The target is an HTH deoR-type domain-containing protein from Alteribacter.

Target sequence: MLPDQRKKQILDWLEKENQLRVTDLSKRLGVSEMTVYRDIQQLTESGELVRTSRGVSKKTSSSSEMAGRGSCTYCHKPNAGRQQIQLIDENNHVEHLCCAHCGILRYDDLQNGVSQFICKDFLTDTTISAKMAYFLIGADPVMQCCQPQVIPFASKDQAVKFQKGFGGSLYTLAEAIDELNSQMNVSGCCKKH

Starting minibinder: GKEELKEFAEGFPPPFSYFGFFFVDYYFEKDPKKKEKIFEEFKENTSDKDLIFLFEALIKKYN

All structures and binding effects described here are computer predictions, not measurements.

## Mutant 1

Does F12Q+P15I make the binder stick better to the target? No, predicted binding is far worse, and the starting design remains the parent.

In the parent, binder Phe12 nestles among the target's Leu123, Lys161 and Phe162, while binder Pro15 rests against target Tyr37 and Thr124. The mutant cannot be placed reliably. A polar glutamine probably suits that greasy patch poorly, though losing the rigid proline may also matter.

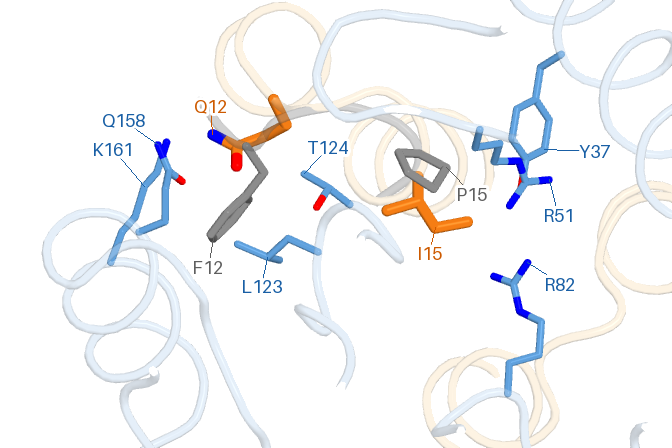
F12Q+P15I overlaid on the parent's pose near target Tyr37, Leu123, Thr124 and Lys161, with old side chains gray, new ones orange and target residues blue. Only one of the repeated predictions is pictured each time, with dashes for its possible hydrogen bonds; some don't hold up in repeat predictions, and the text doesn't count them.

## Mutant 2

How does D50E+F53I stack up against the parent? It comes out ahead in predicted binding and becomes the new parent.

Both positions lie in the binder's fourth helix and only graze the target. Glu50 keeps the aspartate's light contacts and also reaches target Arg82, a plausible partner for a longer acid. Ile53 brushes target Val142 as well as Met143. These faint changes do not clearly explain the gain.

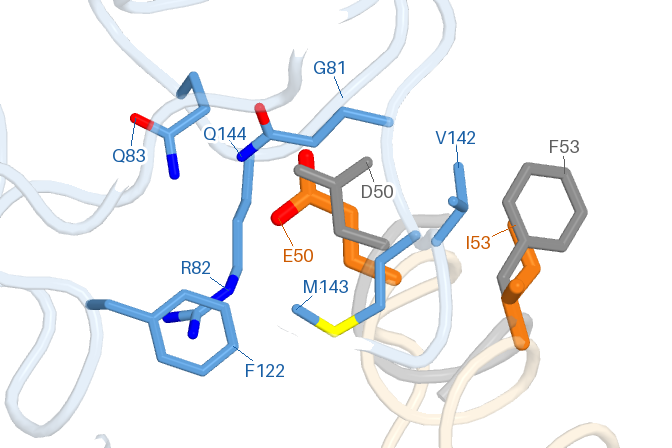
D50E+F53I beside target Arg82, Phe122, Val142 and Met143.

## Mutant 3

What is the verdict on F8I+G11D+Y18R? It is predicted to be highly detrimental, so the parent stays.

In the parent's first helix, Phe8 lies against target Lys161, Gly165 and Phe166, and the backbone of Gly11 hydrogen-bonds to target Gln158 and Lys161. Binder Tyr18 touches target Met34. The mutant has no dependable binding arrangement. Losing the flat ring at position 8 or crowding position 11 could each be responsible.

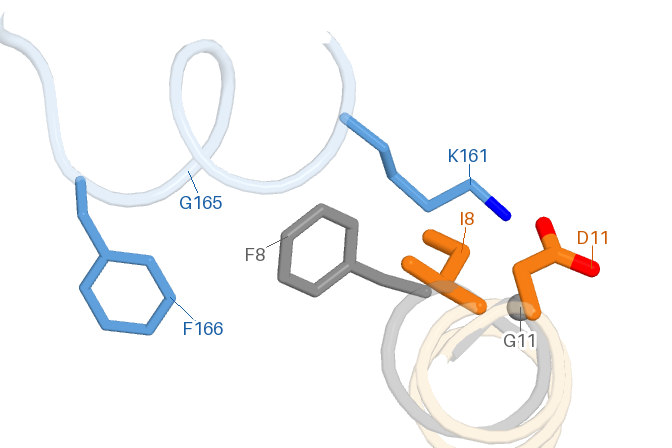
F8I+G11D overlaid on the parent's pose, with target Lys161, Gly165 and Phe166.

## Mutant 4

What does F8L+F12M+S47K do to affinity? Predicted affinity falls sharply, and the mutant is dropped.

The binder gives up both rings flanking target Lys161, along with the Ser47 side chain that hydrogen-bonds to target Glu45, and no convincing complex emerges. Leucine and methionine are still hydrophobic, which hints that this patch needs aromatic shape too, although S47K clouds that inference.

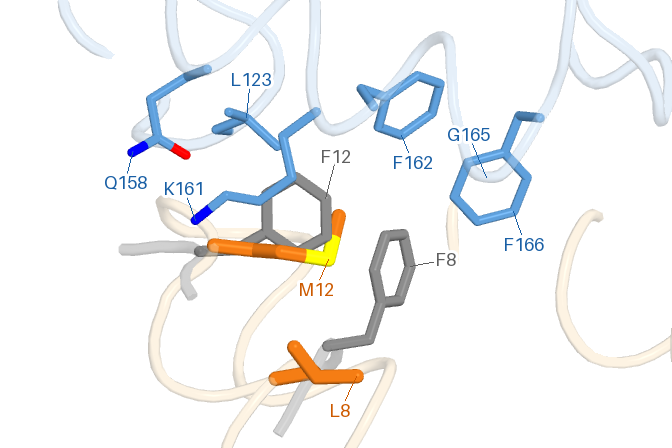
F12M+F8L overlaid on the parent's pose, with target Leu123, Lys161, Phe162 and Phe166.

## Mutant 5

Should F8W+K61R bind worse than the parent? No, it should bind better, and both substitutions are carried forward.

Binder Trp8 keeps the phenylalanine's contacts with target Lys161, Gly165 and Phe166 and adds a hydrogen bond to the Lys161 backbone, something an indole NH can offer and a phenyl ring cannot. Binder Arg61 bonds to the backbone of target Gly165, whereas the lysine had no lasting partner. The binder also resettles, bringing its Ile53 against target Pro141 and Met143. Either substitution, or both, may account for the gain.

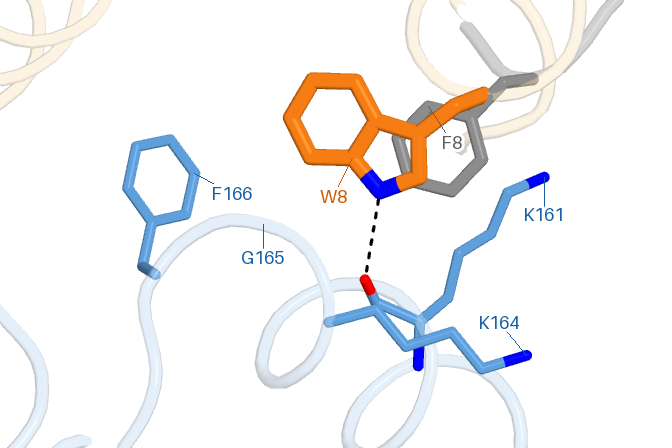
F8W beside target Lys161, Gly165 and Phe166, with the old binder overlaid on the new pose.

## Mutant 6

Would you expect F16V+L54M to destabilise the complex? Yes, the modelled complex is less stable, and the parent is kept.

Binder Phe16, in the second helix, touches target Leu123 and Phe162 and shares a backbone hydrogen bond with Leu123. The smaller valine keeps only the nonpolar contact with Leu123. As the binder moves, its Met54 holds target Phe122, Met143, Phe162 and Phe166 but lets go of Pro141. Both positions lose something, so the blame cannot be assigned.

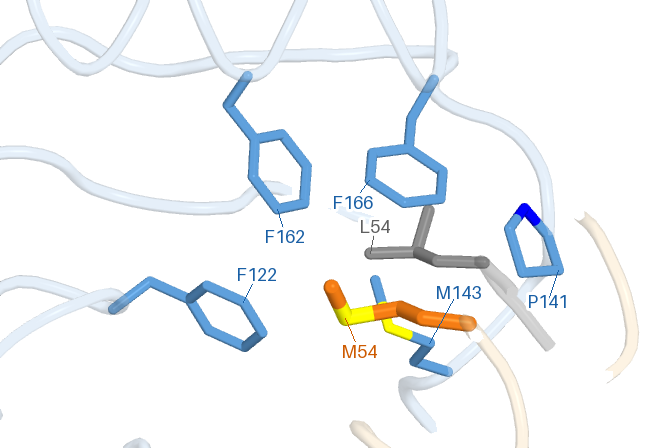
L54M among target Phe122, Pro141, Met143, Phe162 and Phe166.

## Mutant 7

Does G11Y+Y18W+E41D tighten the binder's hold? No, it is predicted to weaken binding, and the parent stands.

Binder Tyr11 leans on target Gln158 and Lys161, replacing the glycine's backbone hydrogen bond to Lys161. Binder positions 18 and 41 make no persistent contact before or after. The binder changes position, breaking the salt bridge its Glu50 now makes with target Arg82 and parting its Ile53 from target Pro141. Bulk at position 11 may push it out of register.

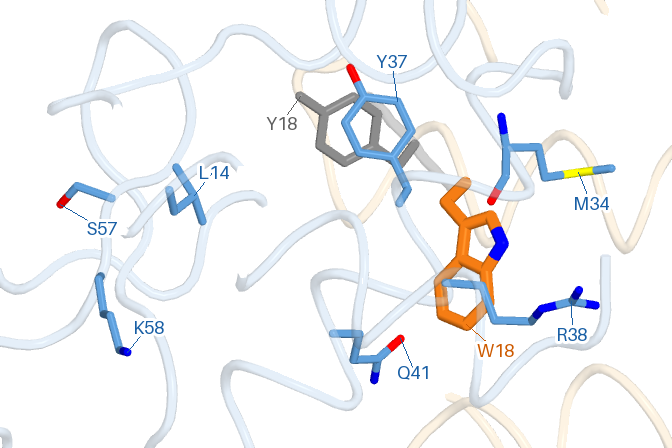
Y18W with target Met34, Tyr37, Arg38 and Gln41.

## Mutant 8

Where does W8Y+I53F stand relative to the parent? It falls behind in predicted binding and is set aside.

Binder Tyr8 keeps the tryptophan's neighbours and hydrogen-bonds to the target backbone at Lys161, Phe162 and Gly165. However, binder Phe53 loses the isoleucine's hold on target Pro141 and Met143. In the altered arrangement, Glu50 and Leu54 of the binder also lose contacts. The extra hydrogen bonds apparently cannot offset a looser fourth helix.

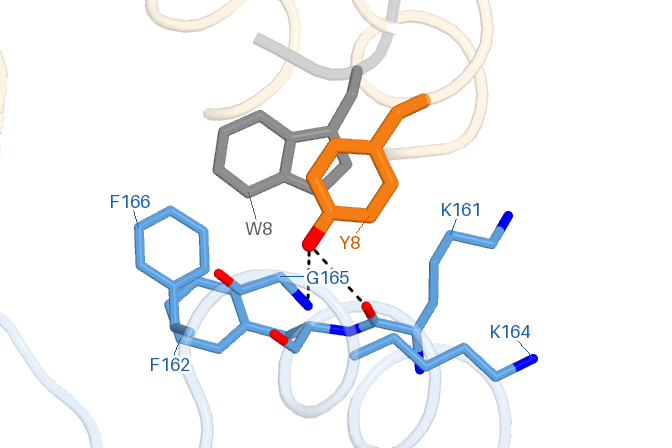
W8Y beside target Lys161, Phe162, Gly165 and Phe166.

## Mutant 9

How should we judge F12D+F22E? The prediction is strongly unfavorable, leaving the parent in place.

No trustworthy pose is found. Binder Phe22 has no regular target partner in the parent, so suspicion falls mainly on Asp12. It would put a charge against target Leu123 and Phe162, where shedding water is costly. An effect of Glu22 on the binder's fold remains possible.

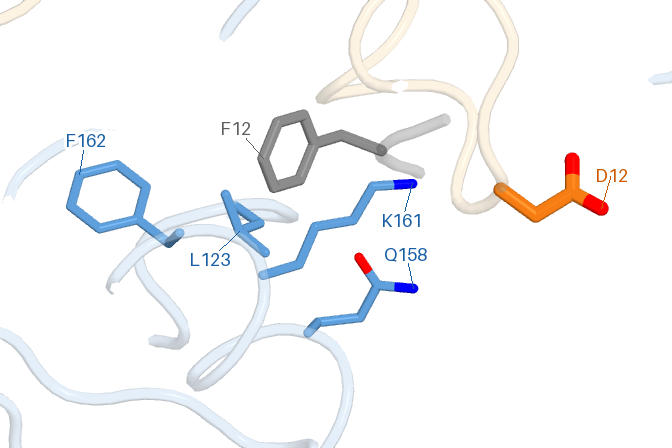
F12D overlaid on the parent's pose, with target Leu123, Gln158, Lys161 and Phe162.

## Mutant 10

How does E7N+F16L affect affinity? Computed affinity drops steeply, and neither substitution is kept.

Binder Glu7 only skims target Lys161, while binder Phe16 sits against target Leu123 and Phe162. The mutant's placement is too uncertain to read contacts from. Leucine may fit poorly here, or the acid near Lys161 may matter more than its light contact suggests.

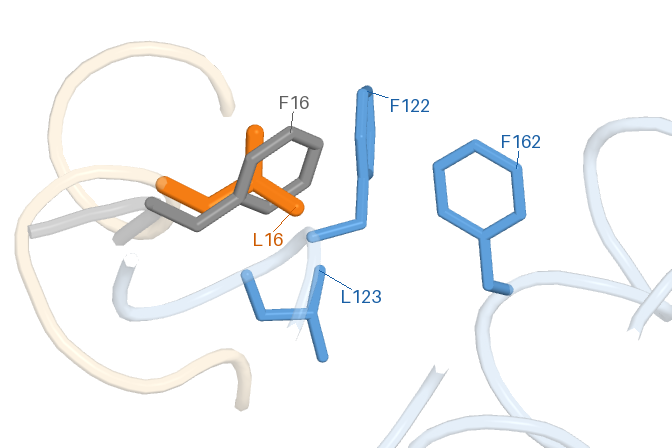
F16L with target Phe122, Leu123 and Phe162.

## Mutant 11

Is P13Q+F16I likely to bind worse than the parent? Yes, it is predicted to be much worse, so the parent is unchanged.

Binder Pro13 lies in the loop after the first helix, touching target Leu123, Thr124 and Gln158. The mutant finds no reliable seat. Proline restricts the backbone, so glutamine could loosen the loop that presents binder Phe12, though the simultaneous loss of the Phe16 ring may contribute.

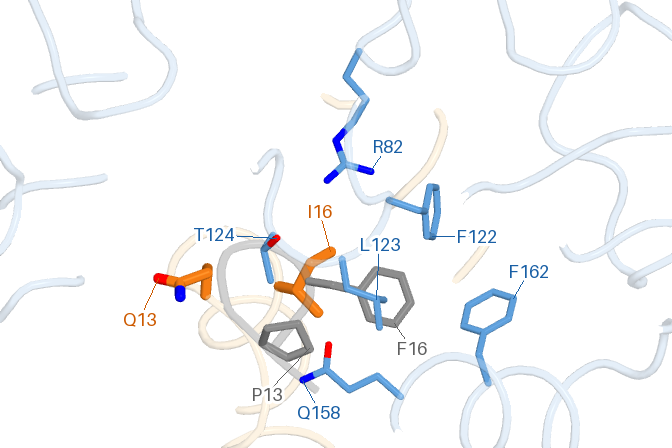
F16I+P13Q with target Phe122, Leu123, Thr124, Gln158 and Phe162.

## Mutant 12

Would F19M+L54M make the complex less stable? No, the complex is predicted to be stabilised, and this mutant becomes the parent.

Binder Met19 just reaches target Phe166, which the phenylalanine did not. Binder Met54 again contacts target Phe122, Met143, Phe162 and Phe166 without Pro141. As the binder readjusts, its Phe16 gains target Phe122, its Leu58 gains target Gly165, and its Gly11 switches its hydrogen bond to target Gln158, while Trp8 and Pro13 lose some contact. L54M also appeared in mutant 6, so the outcome depends on what accompanies it.

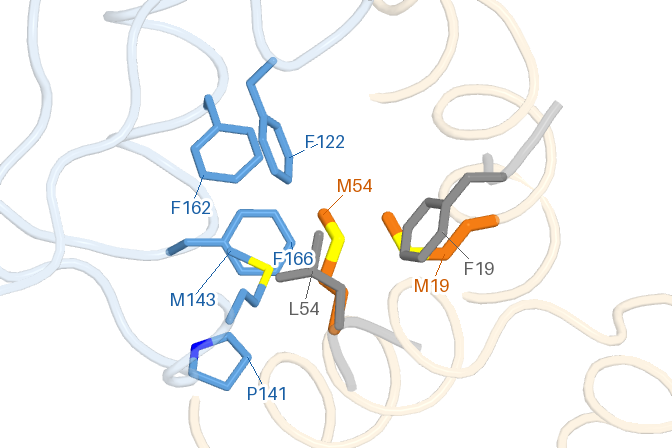
L54M+F19M with target Phe122, Pro141, Met143, Phe162 and Phe166.

## Mutant 13

Does W8F+M54L+R61K improve the binder's grip? No, modelled binding is far weaker, and the parent is retained.

All three substitutions restore starting residues. Binder Phe8 touches only target Lys161, without the tryptophan's hydrogen bond or its contact with Gly165. In the repositioned binder, Leu54 trades target Phe122 for Pro141, and Lys61 bonds to the backbone of target Lys164 and Gly165. Since Lys61 gains bonds, the loss more plausibly lies at position 8 or 54.

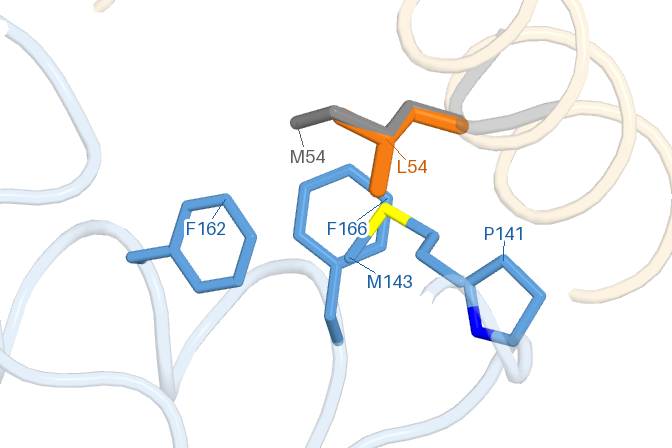
M54L with target Pro141, Met143, Phe162 and Phe166, the old binder overlaid on the new pose.

## Mutant 14

How does G11P+E50R compare with the parent? It trails far behind in predicted binding and is discarded.

Binder Pro11 keeps the backbone bond to target Gln158 and adds contact with Lys161, though proline may strain the helix. Binder Glu50 pairs with target Arg82 in the parent, but Arg50 puts positive charge beside positive charge and loses target Met143. Repulsion is a likely cause, even though binder Asp48 takes up a salt bridge with Arg82.

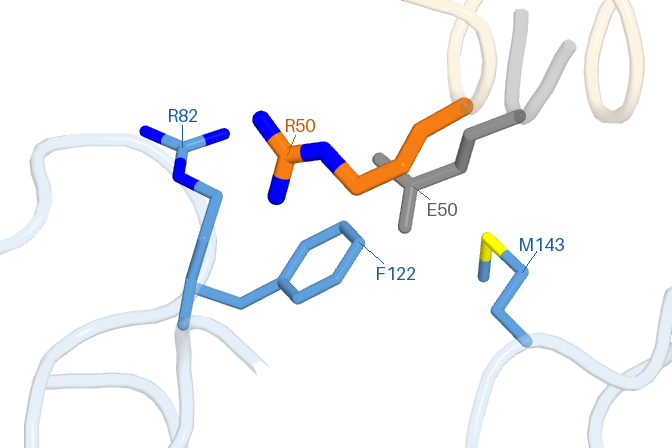
E50R beside target Arg82, Phe122 and Met143.

## Mutant 15

What is the verdict on F12H+P13F+E50A? It is predicted to be very damaging, so the parent carries on.

The binder's Phe12 becomes a smaller, more polar ring, its Pro13 no longer stiffens the loop against target Leu123 and Thr124, and its Ala50 cannot pair with target Arg82. No credible complex results, and any of these losses could be the reason.

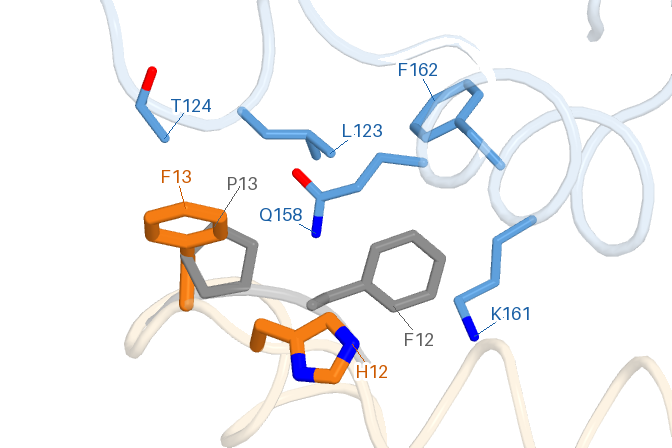
F12H+P13F overlaid on the parent's pose, with target Leu123, Thr124, Lys161 and Phe162.

## Mutant 16

What effect does F16H+R61Y have on affinity? Predicted affinity decreases greatly, and the parent holds.

Binder His16 keeps target Leu123 but loses Phe122. Binder Tyr61 gives up the arginine's light contact with target Lys164 through Gly167. Elsewhere, binder Gly11 loses its bond to target Gln158, while binder Met54 gains target Pro141. A polar ring may sit badly against Leu123, but these modest changes do not fully explain so large a drop.

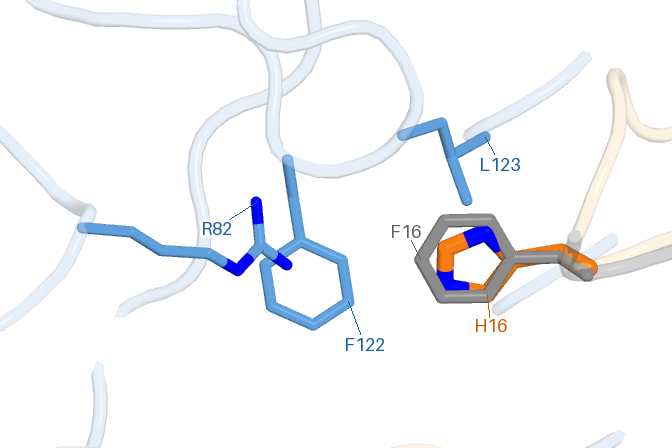
F16H with target Arg82, Phe122 and Leu123.

## Mutant 17

Should we expect F16V+F21L+F22Q to bind worse than the parent? No, it should bind better, and all three substitutions are adopted.

Binder Val16 touches target Leu123 but not Phe122, and binder positions 21 and 22 stay clear of the target. The gains appear elsewhere: binder Trp8 reaches target Phe166, binder Ile53 reaches target Met143, and binder Met54 reaches target Pro141, although binder Glu50 leaves target Phe122. Trimming rings from the second helix may let the other helices settle. F16V was also part of mutant 6, so valine is not established as a benefit alone.

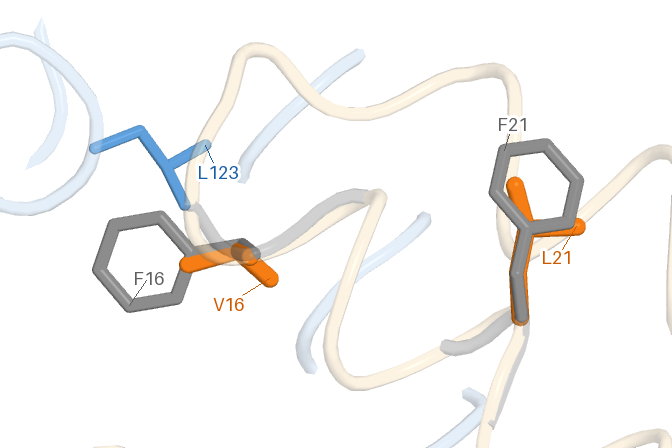
F16V beside target Leu123, with the old binder overlaid on the new pose.

## What the target wants

Mutant 17 is the best design overall, with a confidently modelled interface and predicted binding far better than at the start.

Final sequence: GKEELKEWAEGFPPPVSYMGLQFVDYYFEKDPKKKEKIFEEFKENTSDKELIIMFEALIKRYN

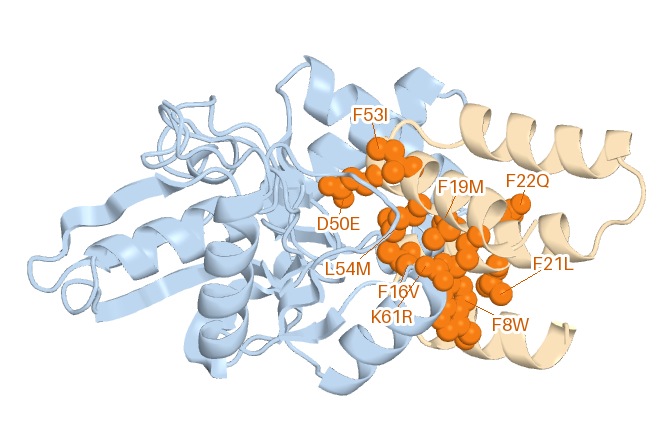
The final complex, with the target pale blue, the binder pale orange and side chains that differ from the start as orange spheres.

Every mutant combines substitutions, so preferences at single positions are inferences. The predictions favor aromatic cover around target Lys161. Binder Trp8 supplies a broad ring and a hydrogen bond to the target backbone, while binder Phe12 fits against target Leu123 and Phe162. Every mutant replacing the binder's Gly11, Phe12 or Pro13 fares worse, which argues for keeping this compact turn intact.

They also favor nonpolar, nonaromatic side chains on the binder's fourth helix. Its Ile53, Met54, Ala57 and Leu58 together cover target Phe122, Pro141, Met143, Phe162 and Phe166. At the edge, complementary charges suit the target: binder Glu50 pairs with target Arg82, and in the final model binder Asp48 pairs with target Arg51 and binder Arg61 with target Asp140. Binder position 16 takes phenylalanine or, in the right setting, valine against target Leu123, though leucine and isoleucine both appear in poorly scoring mutants.

The predictions discourage aliphatic residues at binder position 8, added bulk at 11, polar residues at 12 and 16, a bulky ring at 53, and positive charge facing target Arg82.